The target is a phage integrase SAM-like domain and Arm DNA-binding domain-containing protein from Bacteroidales.

Target sequence: MAMQRNYFTILFLIKKSKLLKNGEAPICMRITVNGQRAEIQIKRSVDISKWNSQKECAIGKERKSMKLNHYLDTVRMKVLQIHRELEQDGKPITADVLKRRYYGEGDSPKMLLEVFQEHNRKYRELMGKDYVAGTVLRYERTARYLGELLQKEYRMNDIPLKEINHEFIARFEHYVKTEKSCAQNATVKYLK

Starting minibinder: MPFEELADELFDALDSDDPQRIRNLAKLIVLLRRFVFGGDSDEEEEEEEVEELIERYRRRRRQ

The predicted pose of the binder on its target:
């Protein structure tokens, strides 16, 4: 039975060409799956002199180095868990999918209407019943208009952000300017 | 912020140097912002706003 373990690797490296203002190099995680690579920003940096490239970790036993190394281990285990879950579900595993899942985006592409609807739900929860600002109404109207366009012109419930093209944008612009111009004028009055 | 996800896509497009996608995303952001926050403008003002947005995100990416 052939072992396929060389299809997936995780590498922590520093970006010496992109030093931060404090002189430290940012650390990134490179994921390779079947020759395809993705890099994830882990929002940590390290003094170049304190980095061991062979061990892919910070040098020393001081508290700062130990906390960084613990964080790197946590990040590695998060990606390994995502990989395991994808294997168990029989789903395709690519570097991009691992990157999306790492950022909490799921293994599905981000969808335009879903993004707006989730925002609108959270915003309404924060503002409460007595403070329903015109901004909430305008965001909800925007989601409604996007949904109407998708159904009317595309017979779709939503569209992936990565698939938005010039045609979609032109149709949305036309829709807004020709069918909803009065609503736009009324919205300006509430934008304060 | 609903525009945060679109901004992330714009940063990805800038990183991959995809001029058509950069412009498409910037124009979408501008149109949606106008629809949410209001304002009437002609095509010349829209194009300027699109270019300004792209340049703003290019500067932020270099940080």
């Amino acid at each position: 039975m052939a072992m396929q373990r060389n299809y997936f690797t995780i590498l922590f490296l520093i970006k010496k060409s992109k030093l931060l203002k404090n002189g430290e190099a940012p650390i990134c995680m490179r994921i390779t799956v079947n020759g395809q690579r993705a890099e994830i920003q882990i929002k940590r940096s390290v003094d170049i002199s304190k980095w061991n490239s062979q061990k892919e970790c910070a040098i020393g036993k001081e508290r700062k180095s130990m906390k960084l190394n613990h964080y790197l281990d946590t990040v590695r285990m998060k990606v390994l868990q995502i990989h395991r879950e994808l294997e168990q579900d029989g789903k395709p595993i690519t570097a991009d999918v691992l990157k999306r899942r790492y950022y909490g985006e799921g293994d599905s592409p981000k969808m335009l209407l879903e993004v707006f609807q989730e925002h609108n739900r959270k915003y309404r929860e924060l503002m409460g019943k007595d403070y329903v600002a015109g901004t909430v109404l305008r965001y909800e109207r925007t989601a409604r208009y996007l949904g109407e366009l998708l159904q009317k012109e595309y017979r779709m419930n939503d569209i992936p952000l990565k698939e938005i093209n010039h045609e979609f944008i032109a149709r949305f612009e036309h829709y807004v300017k020709t069918e909803k111009s009065c609503a736009q004028n009324a919205t300006v009055k509430y934008l304060k | 912020m609903p525009f945060e996800e679109l901004a992330d896509e714009l940063f990805d497009a800038l990183d991959s140097d995809d001029p058509q996608r950069i412009r498409n995303l910037a124009k979408l952001i501008v149109l949606l912002r106008r629809f949410v926050f209001g304002g009437d403008s002609d095509e010349e003002e829209e194009e300027e706003e699109v270019e300004e947005l792209i340049e703003r995100y290019r500067r932020r990416r270099r940080q």

All structures and binding outcomes here are computed predictions, not measurements.

Q: The starting design is the first reference. What follows from the binder changes M1G, P2M and F37Y? M1 makes a backbone hydrogen bond to target H119, P2 in helix 1 rests against target F116, H119 and Y139, and F37 in helix 2 touches Y139.

A: The mutant scores below the reference. G1 only grazes H119, M2 trades H119 for target V115, and Y37 hydrogen-bonds to Y139. The binder shifts, and its looser hold on H119 may outweigh the new bond.

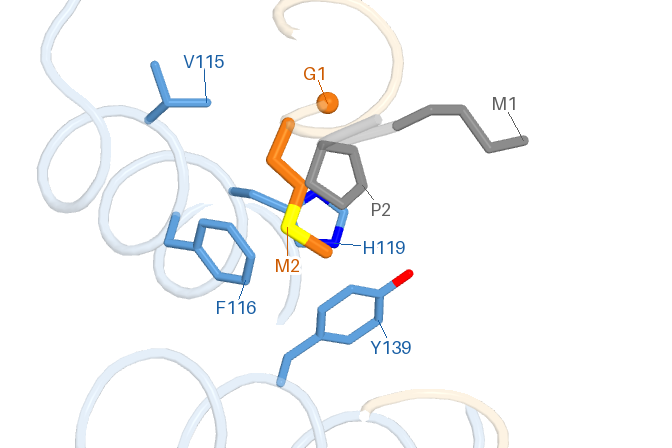
P2M and M1G near target V115, F116, H119 and Y139, with old side chains gray, new ones orange and target residues blue. In every panel, a dashed line is a polar contact in that particular model; the text follows the consensus of the predictions, so the two can differ.

Q: What about E5Y in helix 1, with Q20Y and N24R in helix 2? E5 touches target V115 and forms a salt bridge with K110. Q20 grazes target H166, and N24 meets H166 and I169.

A: The calculation strongly disfavors this mutant and cannot place it reliably. Losing the salt bridge while adding bulk could be responsible.

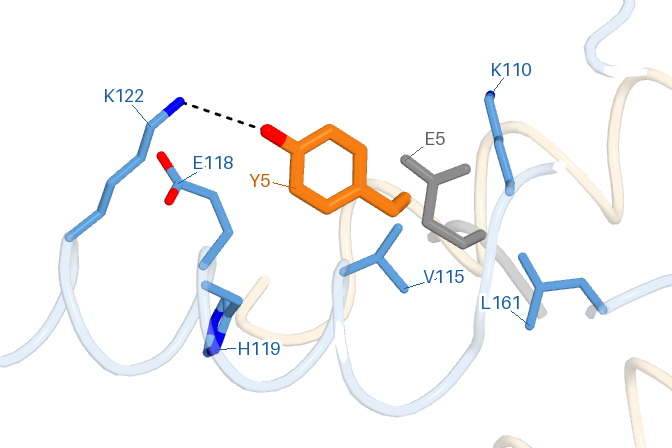
E5Y with target K110, V115, H119 and K122.

Q: How do L32V and V36Y in helix 2 fare with D40H in a loop? L32 lies against target F116, L146 and F172, and V36 against Y139 and T142. D40 has no lasting contact.

A: They are predicted to destabilize the complex. V32 keeps only F116, Y36 adds F116 and a backbone hydrogen bond to target R138, and H40 stays free. Valine is probably too short to fill leucine's hydrophobic space.

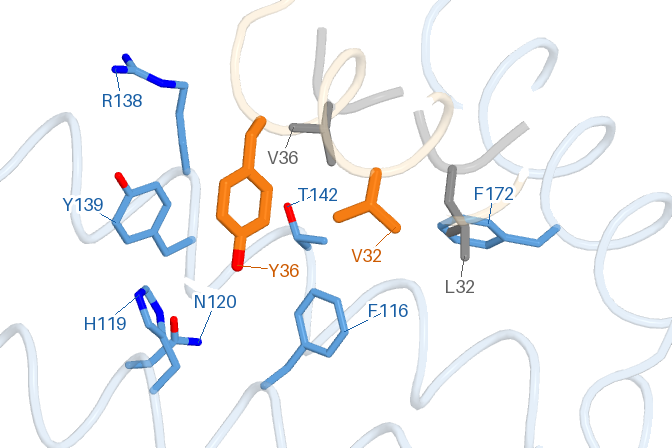
V36Y and L32V beside target F116, Y139, T142 and F172.

Q: What happens with L31F and V36I? In helix 2, L31 leans on target E173, and V36 on Y139 and T142.

A: The pair scores below the reference. F31 adds target F172 and I36 adds F116, but binder N24 and K27 leave target I169, and binder L32 leaves L146. The added bulk may displace the helix.

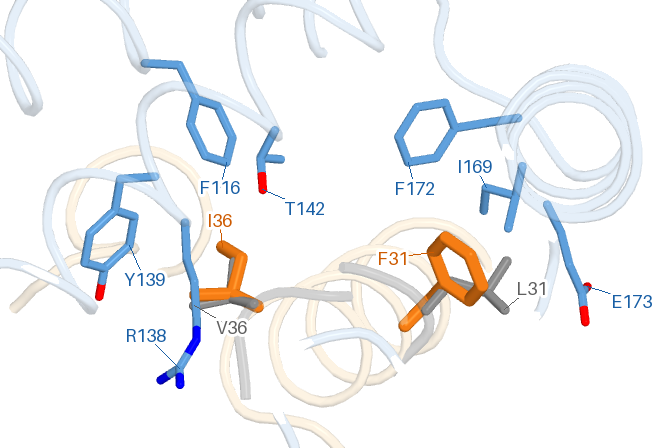
V36I and L31F among target F116, Y139, F172 and E173.

Q: Suppose P2M and F37Y come with F35I? P2 touches target F116, H119 and Y139, and F37 touches Y139. F35, in helix 2, contacts target R141, T142, Y145 and V176, with a backbone hydrogen bond to R141.

A: The calculation disfavors the combination. M2 keeps only H119, and Y37 hydrogen-bonds to Y139. I35 gains target F172 but gives up R141 and Y145. Reduced packing on both helices is a plausible cause.

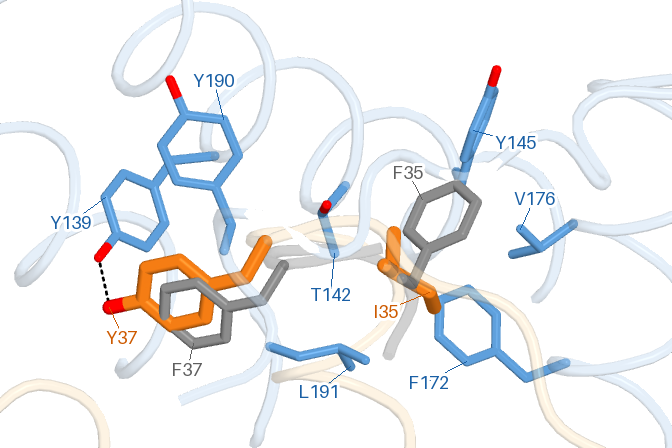
F35I and F37Y near target Y139, T142, F172 and V176.

Q: What do F3M and L6F do in helix 1? F3 sits on target Y139, while L6 hardly reaches L112 and L161.

A: They are predicted to stabilize the complex, and this mutant becomes the reference. M3 meets target F116, H119 and Y139, and F6 covers L112, V115, F116 and L161. As the binder moves, its P2 loses its packing and its E5 forms a salt bridge with target K122. The new ring probably fills an underused hydrophobic patch, though neither change is tested alone.

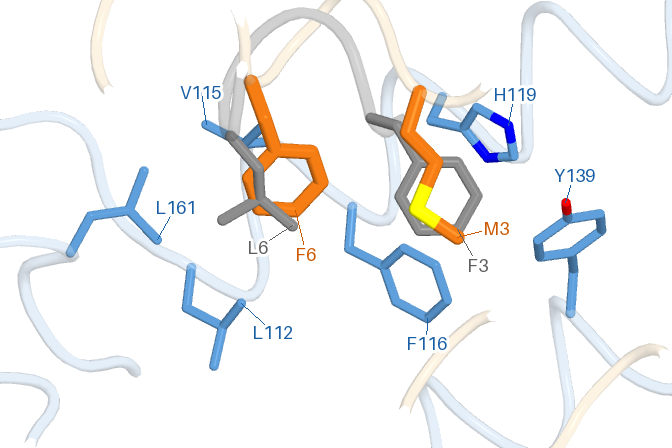
L6F and F3M with target L112, F116, Y139 and L161, the old binder overlaid on the new pose.

Q: With M3 and F6 in place, what comes of L31M, L32V and V36M? L31 touches target E173, and L32 touches F116 and F172. V36 meets target T135, R138 and Y139, with a backbone hydrogen bond to R138.

A: The mutant scores far below the reference, with no dependable binding arrangement. Shortening L32 while making its neighbors more flexible may undermine the helix's hydrophobic face.

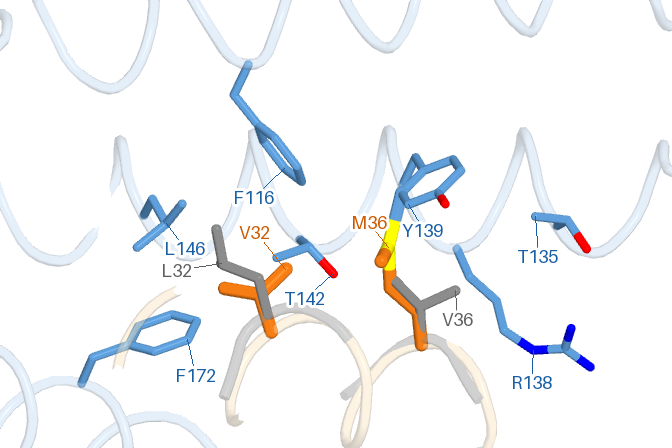
V36M and L32V beside target F116, R138, Y139 and F172.

Q: How about D8Q, L28W and V36Y? D8 in helix 1 grazes target K110. L28 in helix 2 nestles against target L112, I164 and I169, and V36 against T135, R138 and Y139.

A: The mutant scores about level with the reference, which is kept. W28 reaches target F116, F168 and F172, Y36 gains T142, and Q8 is free. Binder M3 loses target F116 and H119, so gains and losses may cancel.

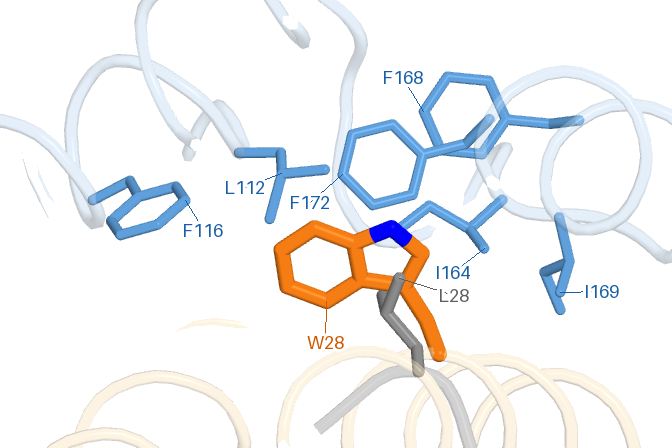
L28W among target L112, F116, F168 and F172.

Q: What is the effect of E5D, L28F and L31I? E5 touches target E118 and H119 and pairs with K122. L28 meets target L112, I164 and I169, and L31 meets E173.

A: The set is disfavored by the calculation. D5 pairs with target K110 instead, F28 adds L146 and F168, and I31 adds F172. However, binder M3 leaves target Y139 and binder F6 leaves V115, suggesting that the local gains unseat helix 1.

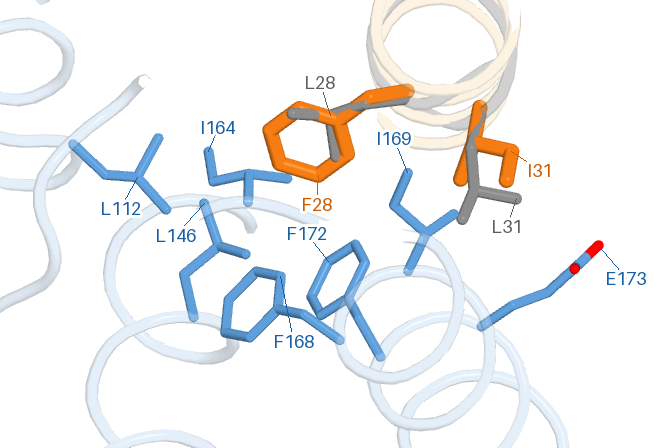
L28F and L31I near target L112, L146, F168 and F172, the old binder overlaid on the new pose.

Q: How do F35I and V36I fare together? F35 contacts target T142, F172, E173 and V176, and V36 contacts T135, R138 and Y139.

A: They are predicted to destabilize the complex. I35 drops E173, and I36 gains target F116 while keeping the backbone bond to R138. Binder L32 loses F116 and F172, and binder L28 loses target L112, which may be the real cost.

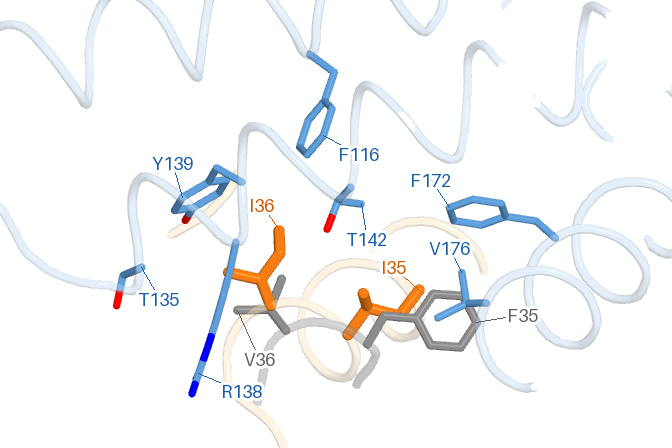
F35I and V36I with target F116, Y139, F172 and V176, the old binder overlaid on the new pose.

Q: What about K27V and L32W in helix 2? K27 lies along target I169, and L32 against F116 and F172.

A: This pair scores far below the reference and has no trustworthy placement. Tryptophan may be too large for the site, although removing the lysine could also matter.

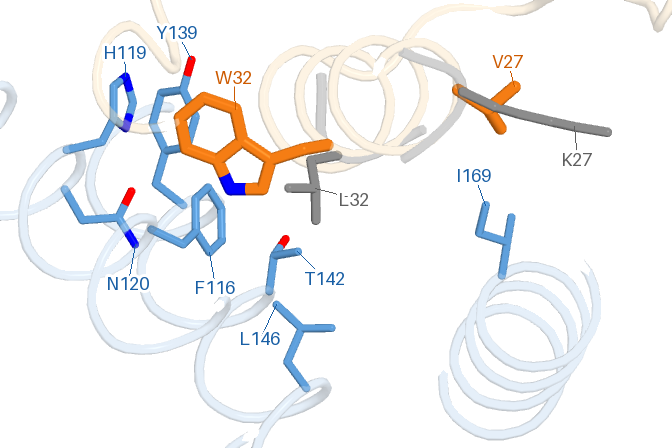
L32W and K27V overlaid on the earlier pose, near target F116, L146 and I169.

Q: What happens with M3F, F35M and V36I? M3 touches target F116, H119 and Y139; F35 touches T142, F172, E173 and V176; and V36 touches T135, R138 and Y139.

A: The calculation disfavors the mutant. F3 keeps only F116, M35 swaps E173 for target Y145, and I36 gains F116. Binder F6, L28 and L32 all lose some packing, so the hydrophobic center probably fits less well.

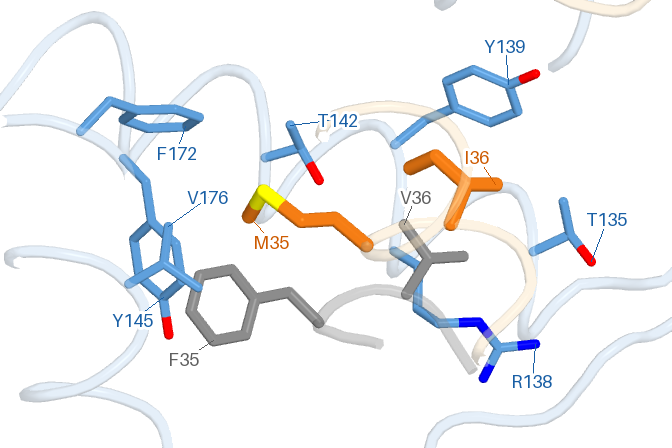
F35M and V36I beside target Y139, Y145, F172 and V176.

Q: Suppose R33K joins F35I and V36I? R33, in helix 2, has no persistent contact. F35 still lies on the target patch around F172 and V176, and V36 on T135, R138 and Y139.

A: The calculation has no clear preference, so the reference stays. K33 is free, I35 holds F172 and V176, and I36 adds target F116 and T142, while binder M3 loses F116 and H119. The contacts do not explain why adding R33K offsets the pair's earlier loss.

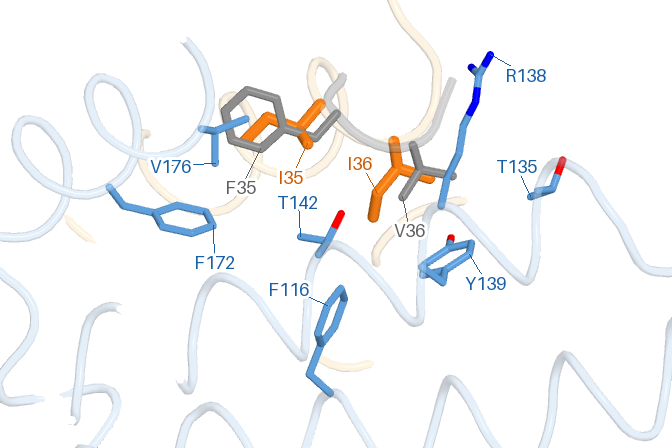
F35I and V36I among target F116, T142, F172 and V176.

Q: What comes of F6M, L32F and V36Y? F6 covers target L112, V115, F116 and L161; L32 meets F116 and F172; and V36 meets T135, R138 and Y139.

A: They are predicted to destabilize the complex greatly, leaving the binder's position uncertain. Removing a ring from helix 1 while crowding rings onto helix 2 may spoil the match in shape.

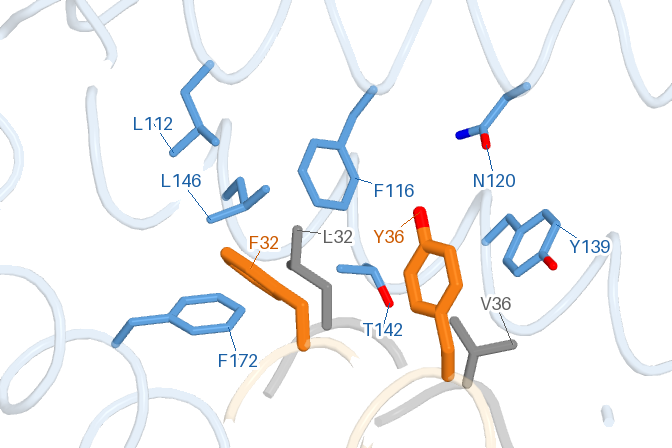
V36Y and L32F near target F116, Y139, L146 and F172.

Q: How about D8I and L25P? D8 brushes target K110, and L25, within helix 2, rests on L161.

A: The mutant is strongly disfavored by the calculation, and no reliable complex emerges. Proline cannot donate a backbone hydrogen bond, so it may distort helix 2.

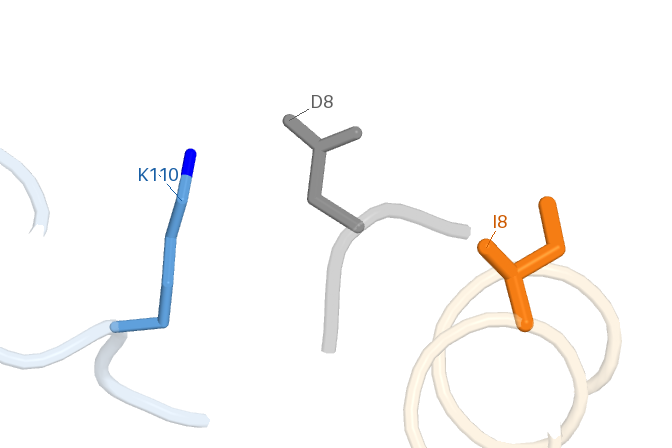
D8I overlaid on the earlier pose, beside target K110.

Q: What do F11M in helix 1, D15G in the following loop and V50A in helix 3 do? None of the old residues touches the target consistently.

A: The mutant scores above the reference and replaces it. The new residues also stay off the target, but the binder resettles: its P2 gains target Y123, and its F6 gains H119 and Y139, while its M3 leaves F116 and H119. Altered internal packing or a more flexible loop might allow this, but no single change can be credited.

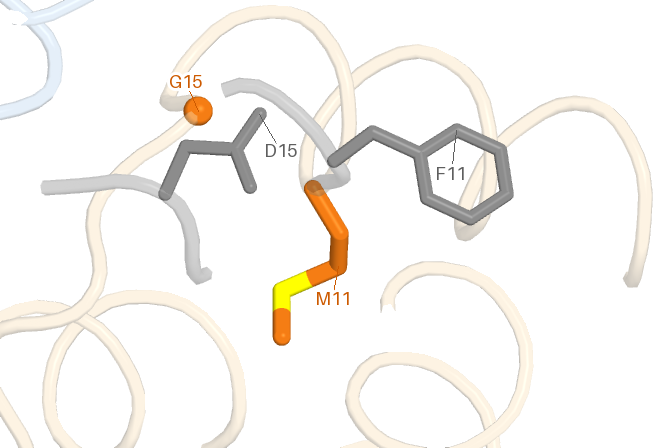
D15G and F11M, the old binder overlaid on the new pose, with no target residue near enough to draw.

Q: With M11, G15 and A50 carried forward, how do F35I, V36I and F37Y fare? F35 now touches target F172, E173, V176 and Q184; V36 touches R138 and Y139; and F37 touches T135.

A: The calculation favors this mutant, which becomes the reference. I35 sits on target T142, F172 and V176. I36 meets Y139 and T142 and retains the backbone bond to R138. Y37 keeps T135 and hydrogen-bonds to Y139, which also gains a backbone bond from binder M3. Each change has appeared in lower-scoring mutants, so the benefit probably depends on their combination or on the resettled binder.

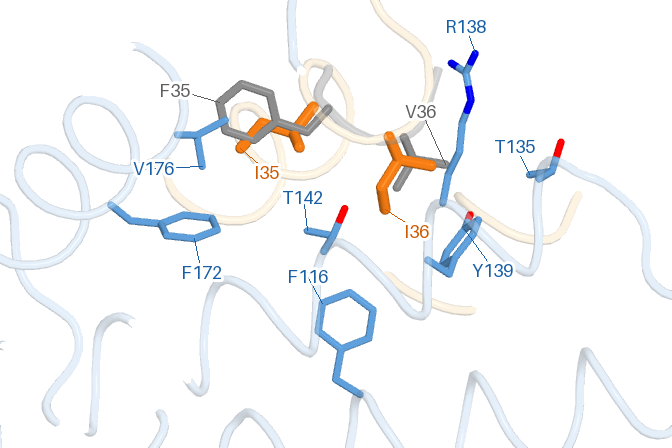
F35I and V36I with target R138, Y139, T142, F172 and V176.

The best design overall carries F3M, L6F, F11M, D15G, F35I, V36I, F37Y and V50A. It scores far above the start, and its interface is predicted with confidence.

Final sequence: MPMEEFADELMDALGSDDPQRIRNLAKLIVLLRRIIYGGDSDEEEEEEEAEELIERYRRRRRQ

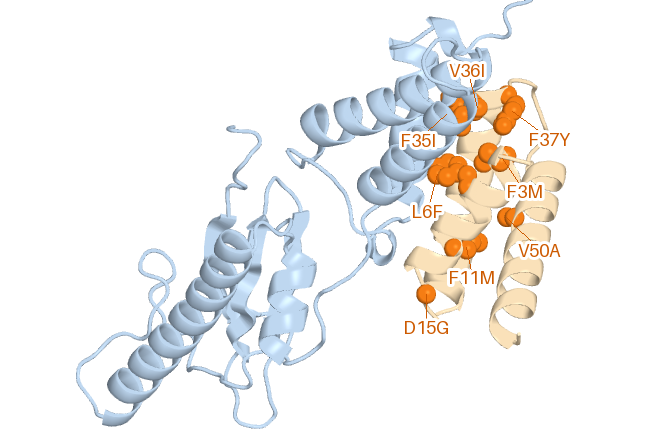
The whole final complex, with the target pale blue, the binder pale orange and side chains that differ from the start as orange spheres.

The predictions favor a hydrophobic face spread over binder helices 1 and 2. In helix 1, that means methionine at 3 against target Y139 and phenylalanine at 6 against F116, H119 and Y139. In helix 2, it means leucines: 28 on target L112, I164, F168 and I169, 31 on E173, and 32 on F116. Isoleucines at 35 and 36 with a hydrogen-bonding tyrosine at 37 are favored as a set, in a binder already carrying M11, G15 and A50. Polar contacts border this face, with binder E9 engaging target H119 and K122, and binder N24 bonding to the backbone of target I164.

The predictions argue against replacing L31 or L32, or putting proline inside helix 2, although these changes always came with others. They also give no reward to larger side chains that gain contacts locally while pulling the rest of the hydrophobic face off the target.